Tuning a nanobody against a DUF6922 domain-containing protein

How does a nanobody cover a surface where greasy side chains and charged ones lie side by side? That was the problem posed by a largely helical site on a DUF6922 domain-containing protein from Chloroflexota. Nonpolar groups benefit from burial, whereas polar groups need new partners for the water they give up.

The target sequence was: MAARNRSSHTSIPLAPNGLPASSDWLFPEYDFEKMTPKKHYSTIIERILERGRWDEINWLFDHYGEKQVKQWVRQHGFQGLSRRSFALWKLVLGIKRYRRPWWAKIDNAWPY

The starting nanobody was: EVQLVESGGGLVQPGGSLRLSCAASGRTDGLLLVGWFRQAPGKGRELVASIMVGQSITYYPDSVEGRFTISRDNAKRMVYLQMNSLRAEDTAVYYCAAIALEYGNPSFEYWGQGTQVTVSS

Here is the predicted structure of the unmutated complex.
């Protein structure tokens, strides 16, 4: 019951396609109006985790759920996110094991 | 534009408990993440707890999981670290830190001054 109210407290305006209206600039290779959260989920997760505002990030977690976003970071975060963003999201999401090359490590310390 | 002030540190016996508080003031409406770091003498800073503001998603490293709990009170602009079953290796200066997103770039931009926790018989 209480968990349902978190998404309703995020007052981010949505475009008719169901994405945050503010996020158009994240997808310059797409016709934004024709994108949907279902069809383009992987690109949407990538771009919002890498360059999103805090309210777009909150929408991302509300819409896709923590499990789906965590799985995306485990599967694609090393190659899809900058080193700084990947380090942040590993820590935030508690990711200890992920796909990586031999020289990358999960670090408990904040990278800055 | 954001100030963080820690309190609640002190001397405690092994096995004891402490509750640290972090008071946030200023423009706190853009914060994504609040975390607690610690720095033992001669060591680097280590993240020991974090909470994502909008989602209440928490993280703990193995060294403190099950013993430490981060929580927040949005109305009071407070973040807490409940530390139970304290051990000598938990002795450190504890810092509250907050991350804001500006133009899509995460960083821990705000740090408190630190509060000392000493676990000793």
């Amino acid at each position: 019951m209480a968990a349902r109210n978190r998404s309703s407290h995020t007052s981010i305006p949505l475009a008719p396609n169901g994405l945050p209206a503010s996020s158009d600039w994240l997808f310059p290779e797409y016709d934004f109006e024709k994108m949907t959260p279902k069809k383009h989920y992987s690109t949407i997760i990538e771009r919002i985790l890498e360059r999103g505002r805090w309210d777009e990030i909150n929408w991302l977690f509300d819409h896709y759920g923590e499990k789906q976003v965590k799985q995306w970071v485990r599967q694609h975060g090393f190659q899809g996110l900058s080193r700084r963003s990947f380090a942040l999201w590993k820590l935030v999401l508690g990711i200890k094991r992920y796909r990586r090359p031999w020289w990358a490590k999960i670090d408990n310390a904040w990278p800055y | 534009e954001v100030q963080l002030v820690e309190s609640g540190g002190g001397l405690v016996q092994p096995g004891g408990s402490l509750r640290l508080s972090c008071a946030a003031s200023g423009r706190t409406d853009g914060l994504l993440l609040v975390g607690w770091f610690r720095q033992a003498p001669g060591k680097g800073r280590e993240l020991v707890a974090s909470i994502m503001v909008g989602q209440s998603i928490t993280y703990y490293p193995d060294s403190v999981e099950g013993r430490f709990t981060i929580s927040r009170d949005n109305a009071k602009r407070m973040v807490y670290l409940q530390m139970n079953s304290l051990r000598a290796e938990d002795t450190a200066v504890y810092y509250c830190a907050a991350i804001a997103l500006e133009y899509g770039n995460p960083s821990f931009e705000y740090w408190g001054q630190g509060t000392q926790v000493t676990v000793s018989s």

Residues were numbered sequentially along each chain, without an antibody numbering scheme. Each mutant was compared with the parent, meaning the best design up to that point. All structures and effects came from computation, and none from experiment.

The first replacement was Gln55Leu, in CDR2. The glutamine had hydrogen-bonded to the target's Asp62 and the backbone of Asn58, while resting against Phe61. The change was predicted to be damaging, and no reliable pose emerged. Leucine's side chain cannot make those hydrogen bonds, which probably explained the loss.

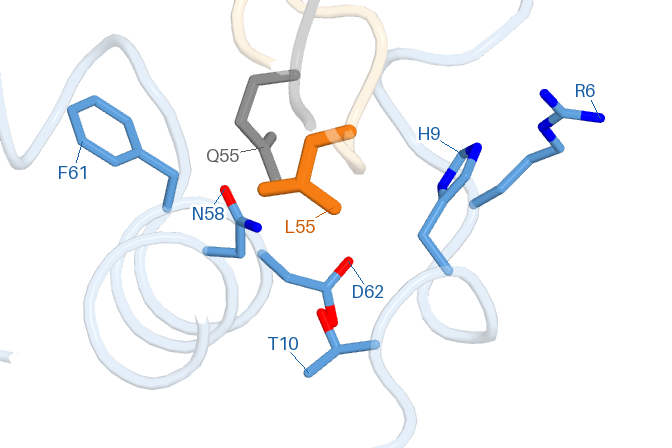
Gln55Leu, with the old side chain in gray, the new one in orange, and target residues including Asn58, Phe61 and Asp62 in blue. Each close-up shows one of several predicted models, with close polar atoms joined by dashes; only those that persist from model to model count as bonds in the text.

Asp29Phe, in CDR1, replaced a residue that only grazed target Trp54. It was predicted to be neutral, so the parent stayed. The phenylalanine found no lasting partner, and binder Leu101 lost touch with target Arg53 and Trp54 at no evident cost.

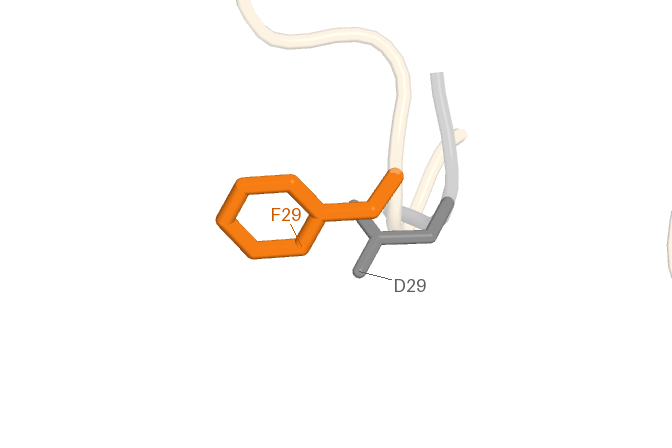
Asp29Phe, with no target residue near enough to draw.

Leu33Lys and Tyr59Asn came together. In CDR1, Leu33 had leaned on target Val92, and in CDR2, Tyr59 had lain against target Leu91 and Gly94. The pair was expected to hurt, and the complex could not be modelled with confidence. A charge beside valine was a plausible cause, though the two effects could not be separated.

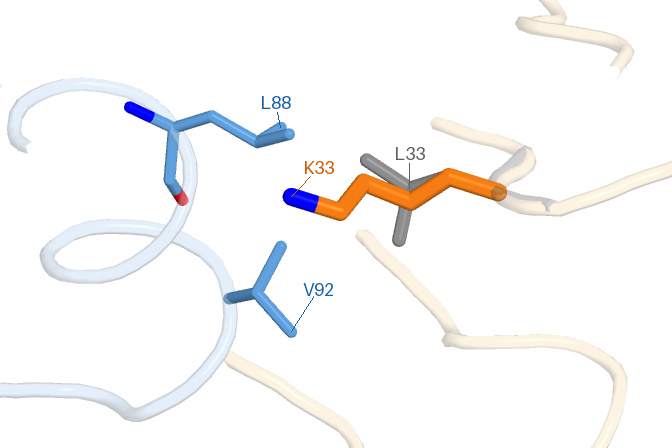
Leu33Lys laid onto the parent's pose, near target Leu88 and Val92.

Another mutant combined Ile57Tyr in CDR2 with Ser107Thr in CDR3. The isoleucine had touched target Phe61 and Glu66, and the serine had hydrogen-bonded to target Arg84. Together they were predicted to diminish binding. No dependable pose was found; the ring may have been too bulky, but neither replacement was tried alone.

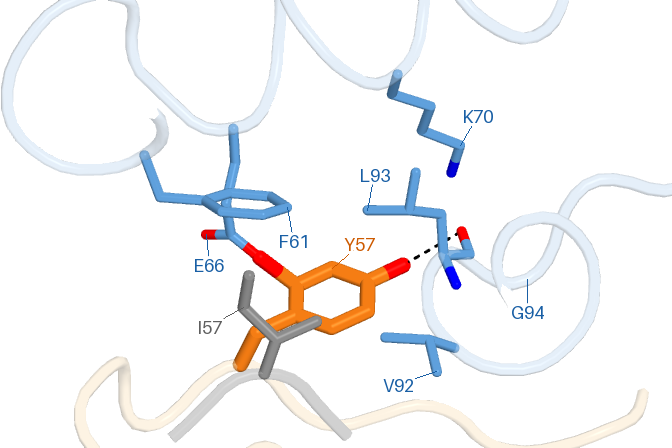
Ile57Tyr, with target residues including Phe61, Glu66 and Leu93.

Tyr59Val exchanged the ring lying against target Leu91 and Gly94 for a small branched side chain. It was predicted to boost binding greatly, and this mutant became the parent. Valine kept only the Gly94 contact, and the nanobody shifted. Binder Leu32 moved from target Ile57 onto Leu88 and Val92, and binder Leu33 reached target Leu91. Meanwhile, framework Leu47 left target Leu91, and binder Leu101 left target Arg53. Removing the ring apparently let the CDR1 leucines settle onto the nonpolar face of a helix.

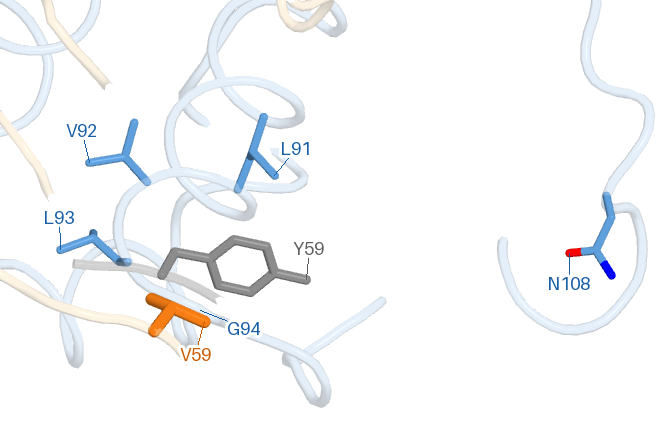
Tyr59Val, with target residues including Leu91, Val92 and Gly94.

Gln55His altered the glutamine that, in this parent, hydrogen-bonded to target Asn58 and Asp62 and touched Phe61. It was predicted to be strongly deleterious. Histidine touched all three and bonded to the Asn58 backbone, but the bond to Asp62 was gone. A flexible amide seemed better able to satisfy both polar partners than a rigid ring.

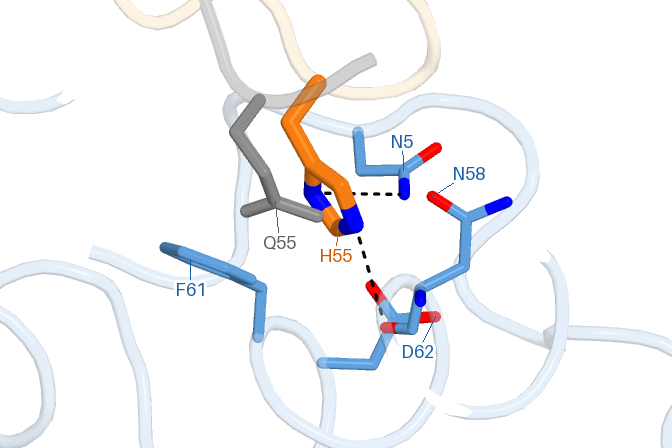
Gln55His beside target Asn58, Phe61 and Asp62.

Ile57Lys replaced the binder isoleucine nestled against target Phe61, Glu66 and Leu93. This was expected to hurt badly, and it left no trustworthy pose. Lysine might have paired with the glutamate, but compact nonpolar packing probably mattered more.

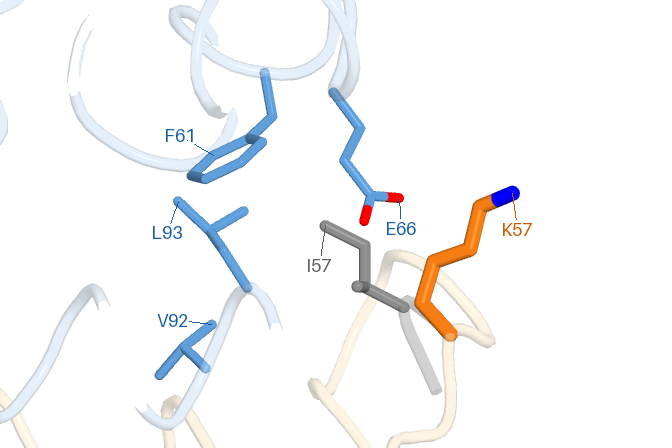
Ile57Lys among target Phe61, Glu66, Val92 and Leu93.

Val59Phe put a ring where valine touched target Gly94. Binding was predicted to diminish sharply. Phenylalanine still met Gly94, but the nanobody moved: its Leu32 lost target Trp54 and Val92, and its Leu33 ceded target Leu91 to framework Leu47. Since phenylalanine lacks tyrosine's hydroxyl, bulk looked like the trouble with both.

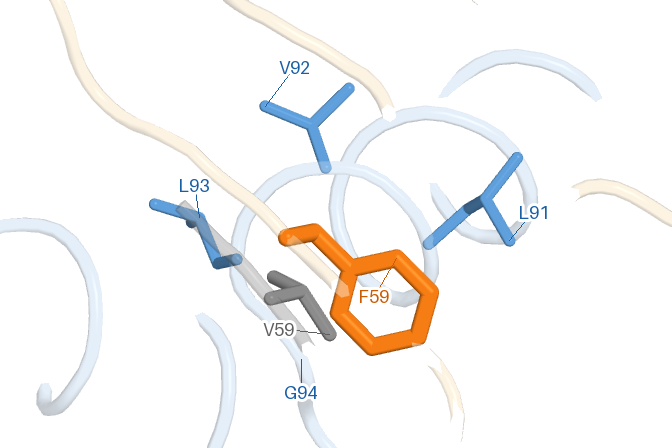
Val59Phe beside target Leu91, Val92, Leu93 and Gly94.

In CDR3, Tyr103Thr shortened a residue that only brushed target Arg84. The replacement was predicted to be beneficial and was carried forward. Threonine likewise made little contact, while binder Phe108 gained target Leu91 and binder Val53 lost target Trp54. The loop may have adjusted, but the contacts gave no clear explanation.

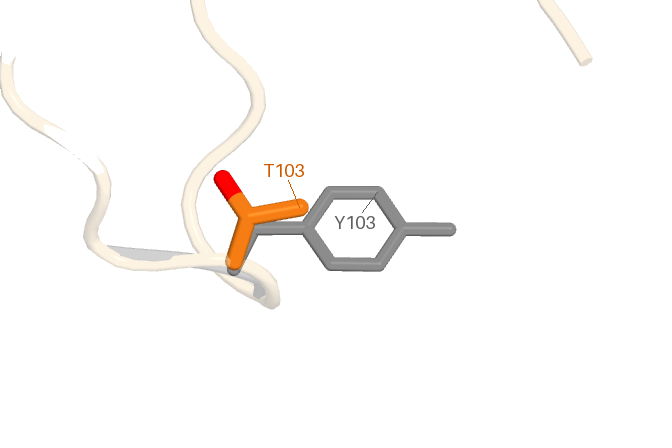
Tyr103Thr, with no target residue within drawing distance.

Leu33Glu placed an acid where the binder's leucine covered target Leu91 and Val92. It was predicted to be severely damaging, and the nanobody could not be placed reliably. Burying a charge against hydrocarbon was the likely penalty, consistent with the earlier mutant carrying lysine here.

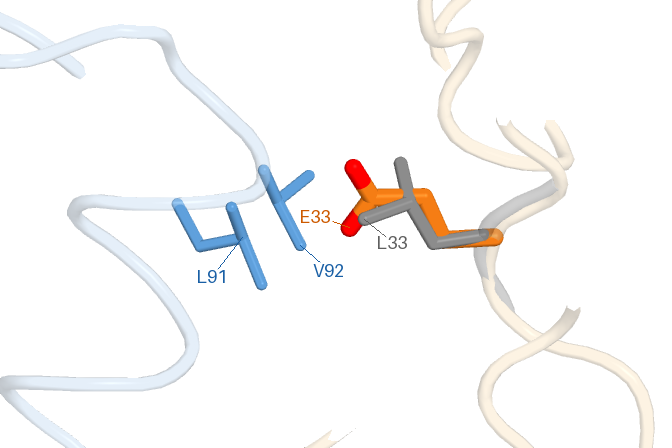
Leu33Glu laid onto the parent's pose, near target Leu91 and Val92.

Val59Tyr restored the original residue in place of the valine touching target Gly94. The reversal was predicted to be highly deleterious. Tyrosine reached target Leu91, Val92 and Gly94, framework Leu47 regained Leu91, and binder Asp62 formed a salt bridge with target Lys96. However, binder Leu32 came off target Leu88 and Val92, and binder Leu33 off Leu91. That CDR1 packing appeared to be worth more than everything gained.

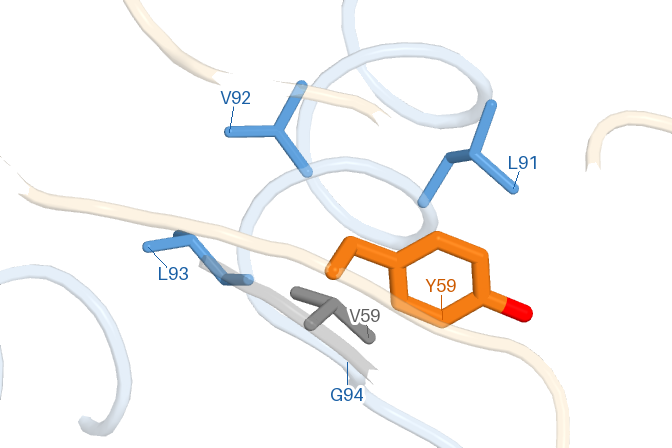
Val59Tyr with target Leu91, Val92, Leu93 and Gly94.

Gly104Arg and Asn105Ser changed neighbouring CDR3 residues, both of which had merely skimmed target Arg84 and Leu88. The pair was predicted to be advantageous, and both entered the parent. Arginine hydrogen-bonded to the backbone of target Leu49, Glu50 and Gly52 and lay against Arg51, while serine stayed peripheral. Carbonyls at the end of a helix often lack partners, so arginine's donors plausibly supplied the gain, although a contribution from serine could not be excluded.

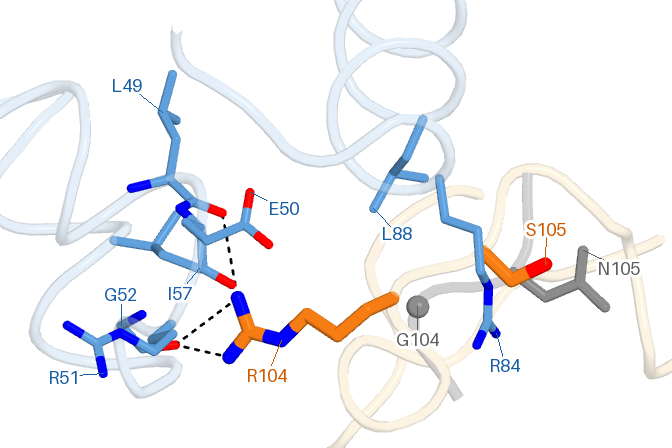
Gly104Arg and Asn105Ser, with target residues including Leu49, Glu50, Arg51 and Gly52.

Ser50Gly removed a CDR2 side chain in marginal contact with target Leu91. It was expected to hurt. Glycine made no stable contact, and so small a difference hardly explained the result; added backbone flexibility was one possibility.

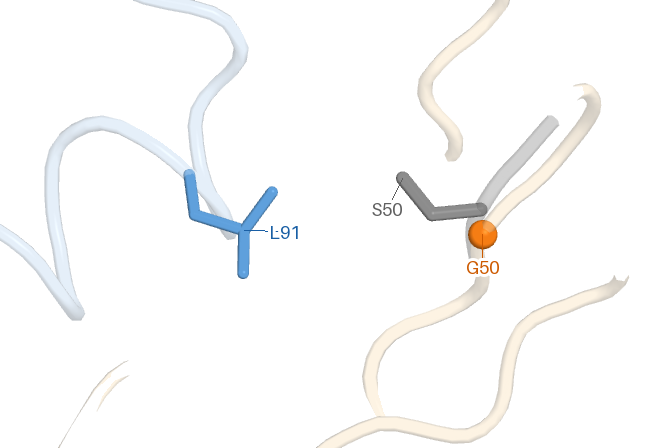
Ser50Gly near target Leu91.

Leu31Pro in CDR1 was paired with Leu101Ser in CDR3. Leu31 had scarcely reached target Trp54, whereas Leu101 had sat against target Trp54 and Ile57. This mutant was predicted to diminish binding. Neither new residue held a contact, and binder Leu32 lost target Trp89 and Val92, although binder Pro106 gained target Arg84. Lost nonpolar cover, a proline-distorted CDR1, or both could have been responsible.

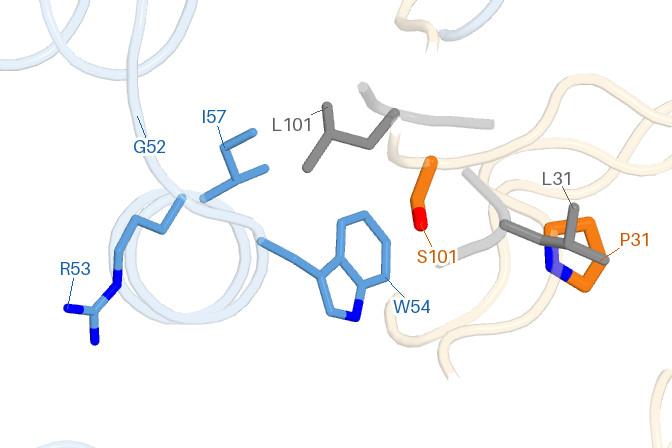
Leu101Ser and Leu31Pro, with target Gly52, Arg53, Trp54 and Ile57.

Val53Ile and Arg104Tyr altered a CDR2 valine resting on target Trp54 and the arginine bonded to the target backbone around Glu50. They were predicted to be tolerated, without a gain, and were not kept. Isoleucine stayed on Trp54, and binder Val59 picked up target Leu93. Tyrosine lay against target Glu50 and Arg51 and bonded to the Gly52 backbone, suggesting that another long hydrogen-bond donor could serve here.

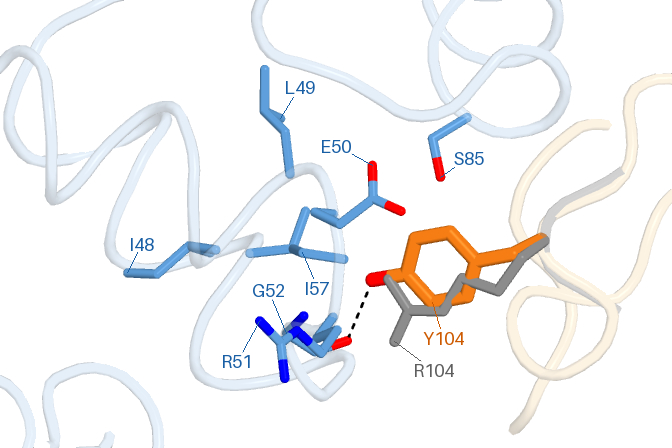
Arg104Tyr, with target residues including Glu50, Arg51 and Gly52.

Leu31Met revisited the binder leucine at the fringe of target Trp54. Its effect was predicted to be neutral, and the parent was retained. Methionine made the same faint contact, as might be expected of a similar side chain at the rim.

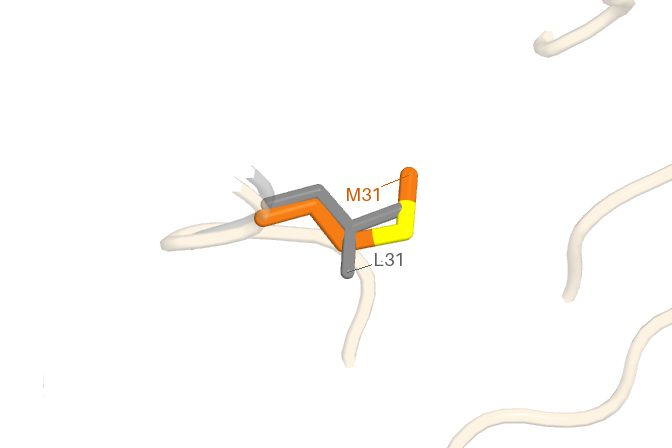
Leu31Met, with no target residue close enough to show.

Gly54Ser in CDR2 came with Leu101Arg. The glycine had just brushed target Asn58, and the leucine had covered target Trp54 and Ile57. The combination was expected neither to help nor to hurt, and was set aside. Serine hydrogen-bonded to target Asn58 and, through its backbone, to His9; arginine stayed against Trp54 and bonded to it through its own backbone. Elsewhere contacts came and went, with binder Leu32 leaving target Trp89 and binder Ile99 leaving target Leu88. Gains and losses presumably cancelled.

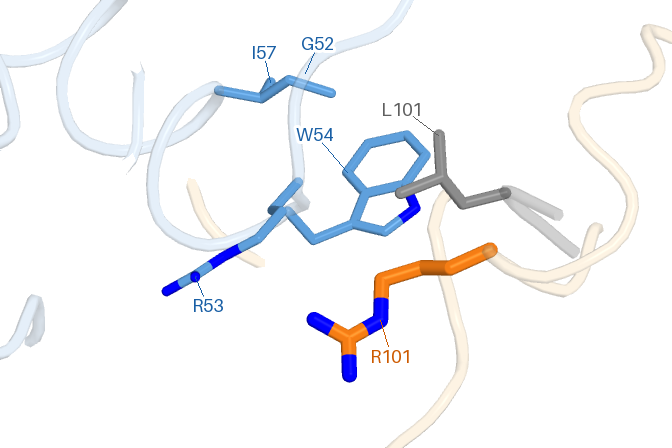
Leu101Arg beside target Gly52, Arg53, Trp54 and Ile57.

Arg104Glu reversed the charge of the residue bonded to the backbone of target Leu49, Glu50 and Gly52. It was predicted to be deleterious. Glutamate lost those bonds and only grazed target Arg84, and new backbone bonds from binder Gly54 and Leu101 did not compensate. The likely reason was that a carboxylate cannot donate hydrogen bonds to carbonyls.

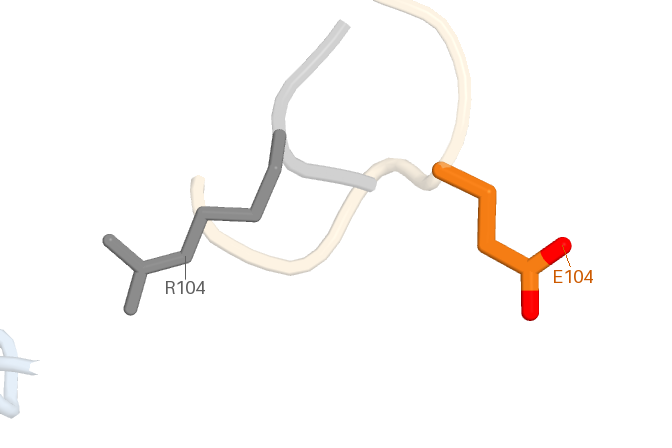
Arg104Glu, with the parent laid onto the new pose and no target residue near enough to draw.

The best design overall carried Tyr59Val, Tyr103Thr, Gly104Arg and Asn105Ser. Together these were predicted to boost binding greatly over the start, with a confidently modelled interface.

Its sequence was: EVQLVESGGGLVQPGGSLRLSCAASGRTDGLLLVGWFRQAPGKGRELVASIMVGQSITVYPDSVEGRFTISRDNAKRMVYLQMNSLRAEDTAVYYCAAIALETRSPSFEYWGQGTQVTVSS

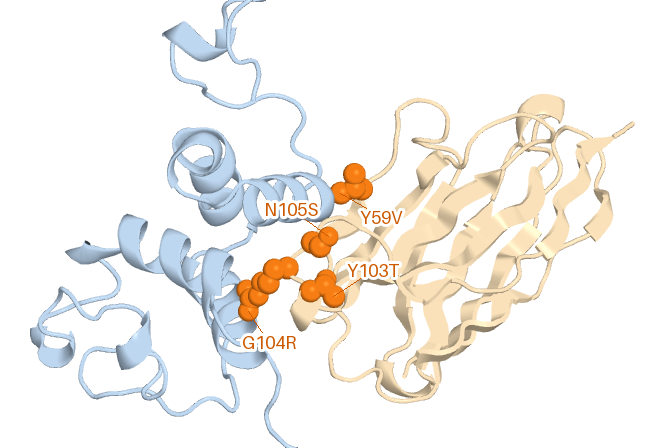
The whole final complex, with the target in pale blue, the binder in pale orange, and side chains that differ from the start as orange spheres.

What did this target want from a binder? The predictions favored a nonpolar centre, with binder Leu32 and Leu33 covering target Trp54, Leu88, Trp89, Leu91 and Val92. Binder Met52 and Ile57 extended that cover to target Phe61, while binder Val53, Ile99, Leu101 and Phe108 added packing around it. They also favored a small side chain such as valine at binder position 59, apparently to let CDR1 sit closely, and threonine over tyrosine at 103, for unclear reasons.

At the polar edges, the predictions favored glutamine at binder position 55, bridging target Asn58 and Asp62, and a long donor such as arginine at 104, reaching the target backbone from Leu49 to Gly52. They argued against charges at binder positions 33 and 57, aromatic rings at 59, leucine or histidine at 55, glycine at 50 and an acid at 104.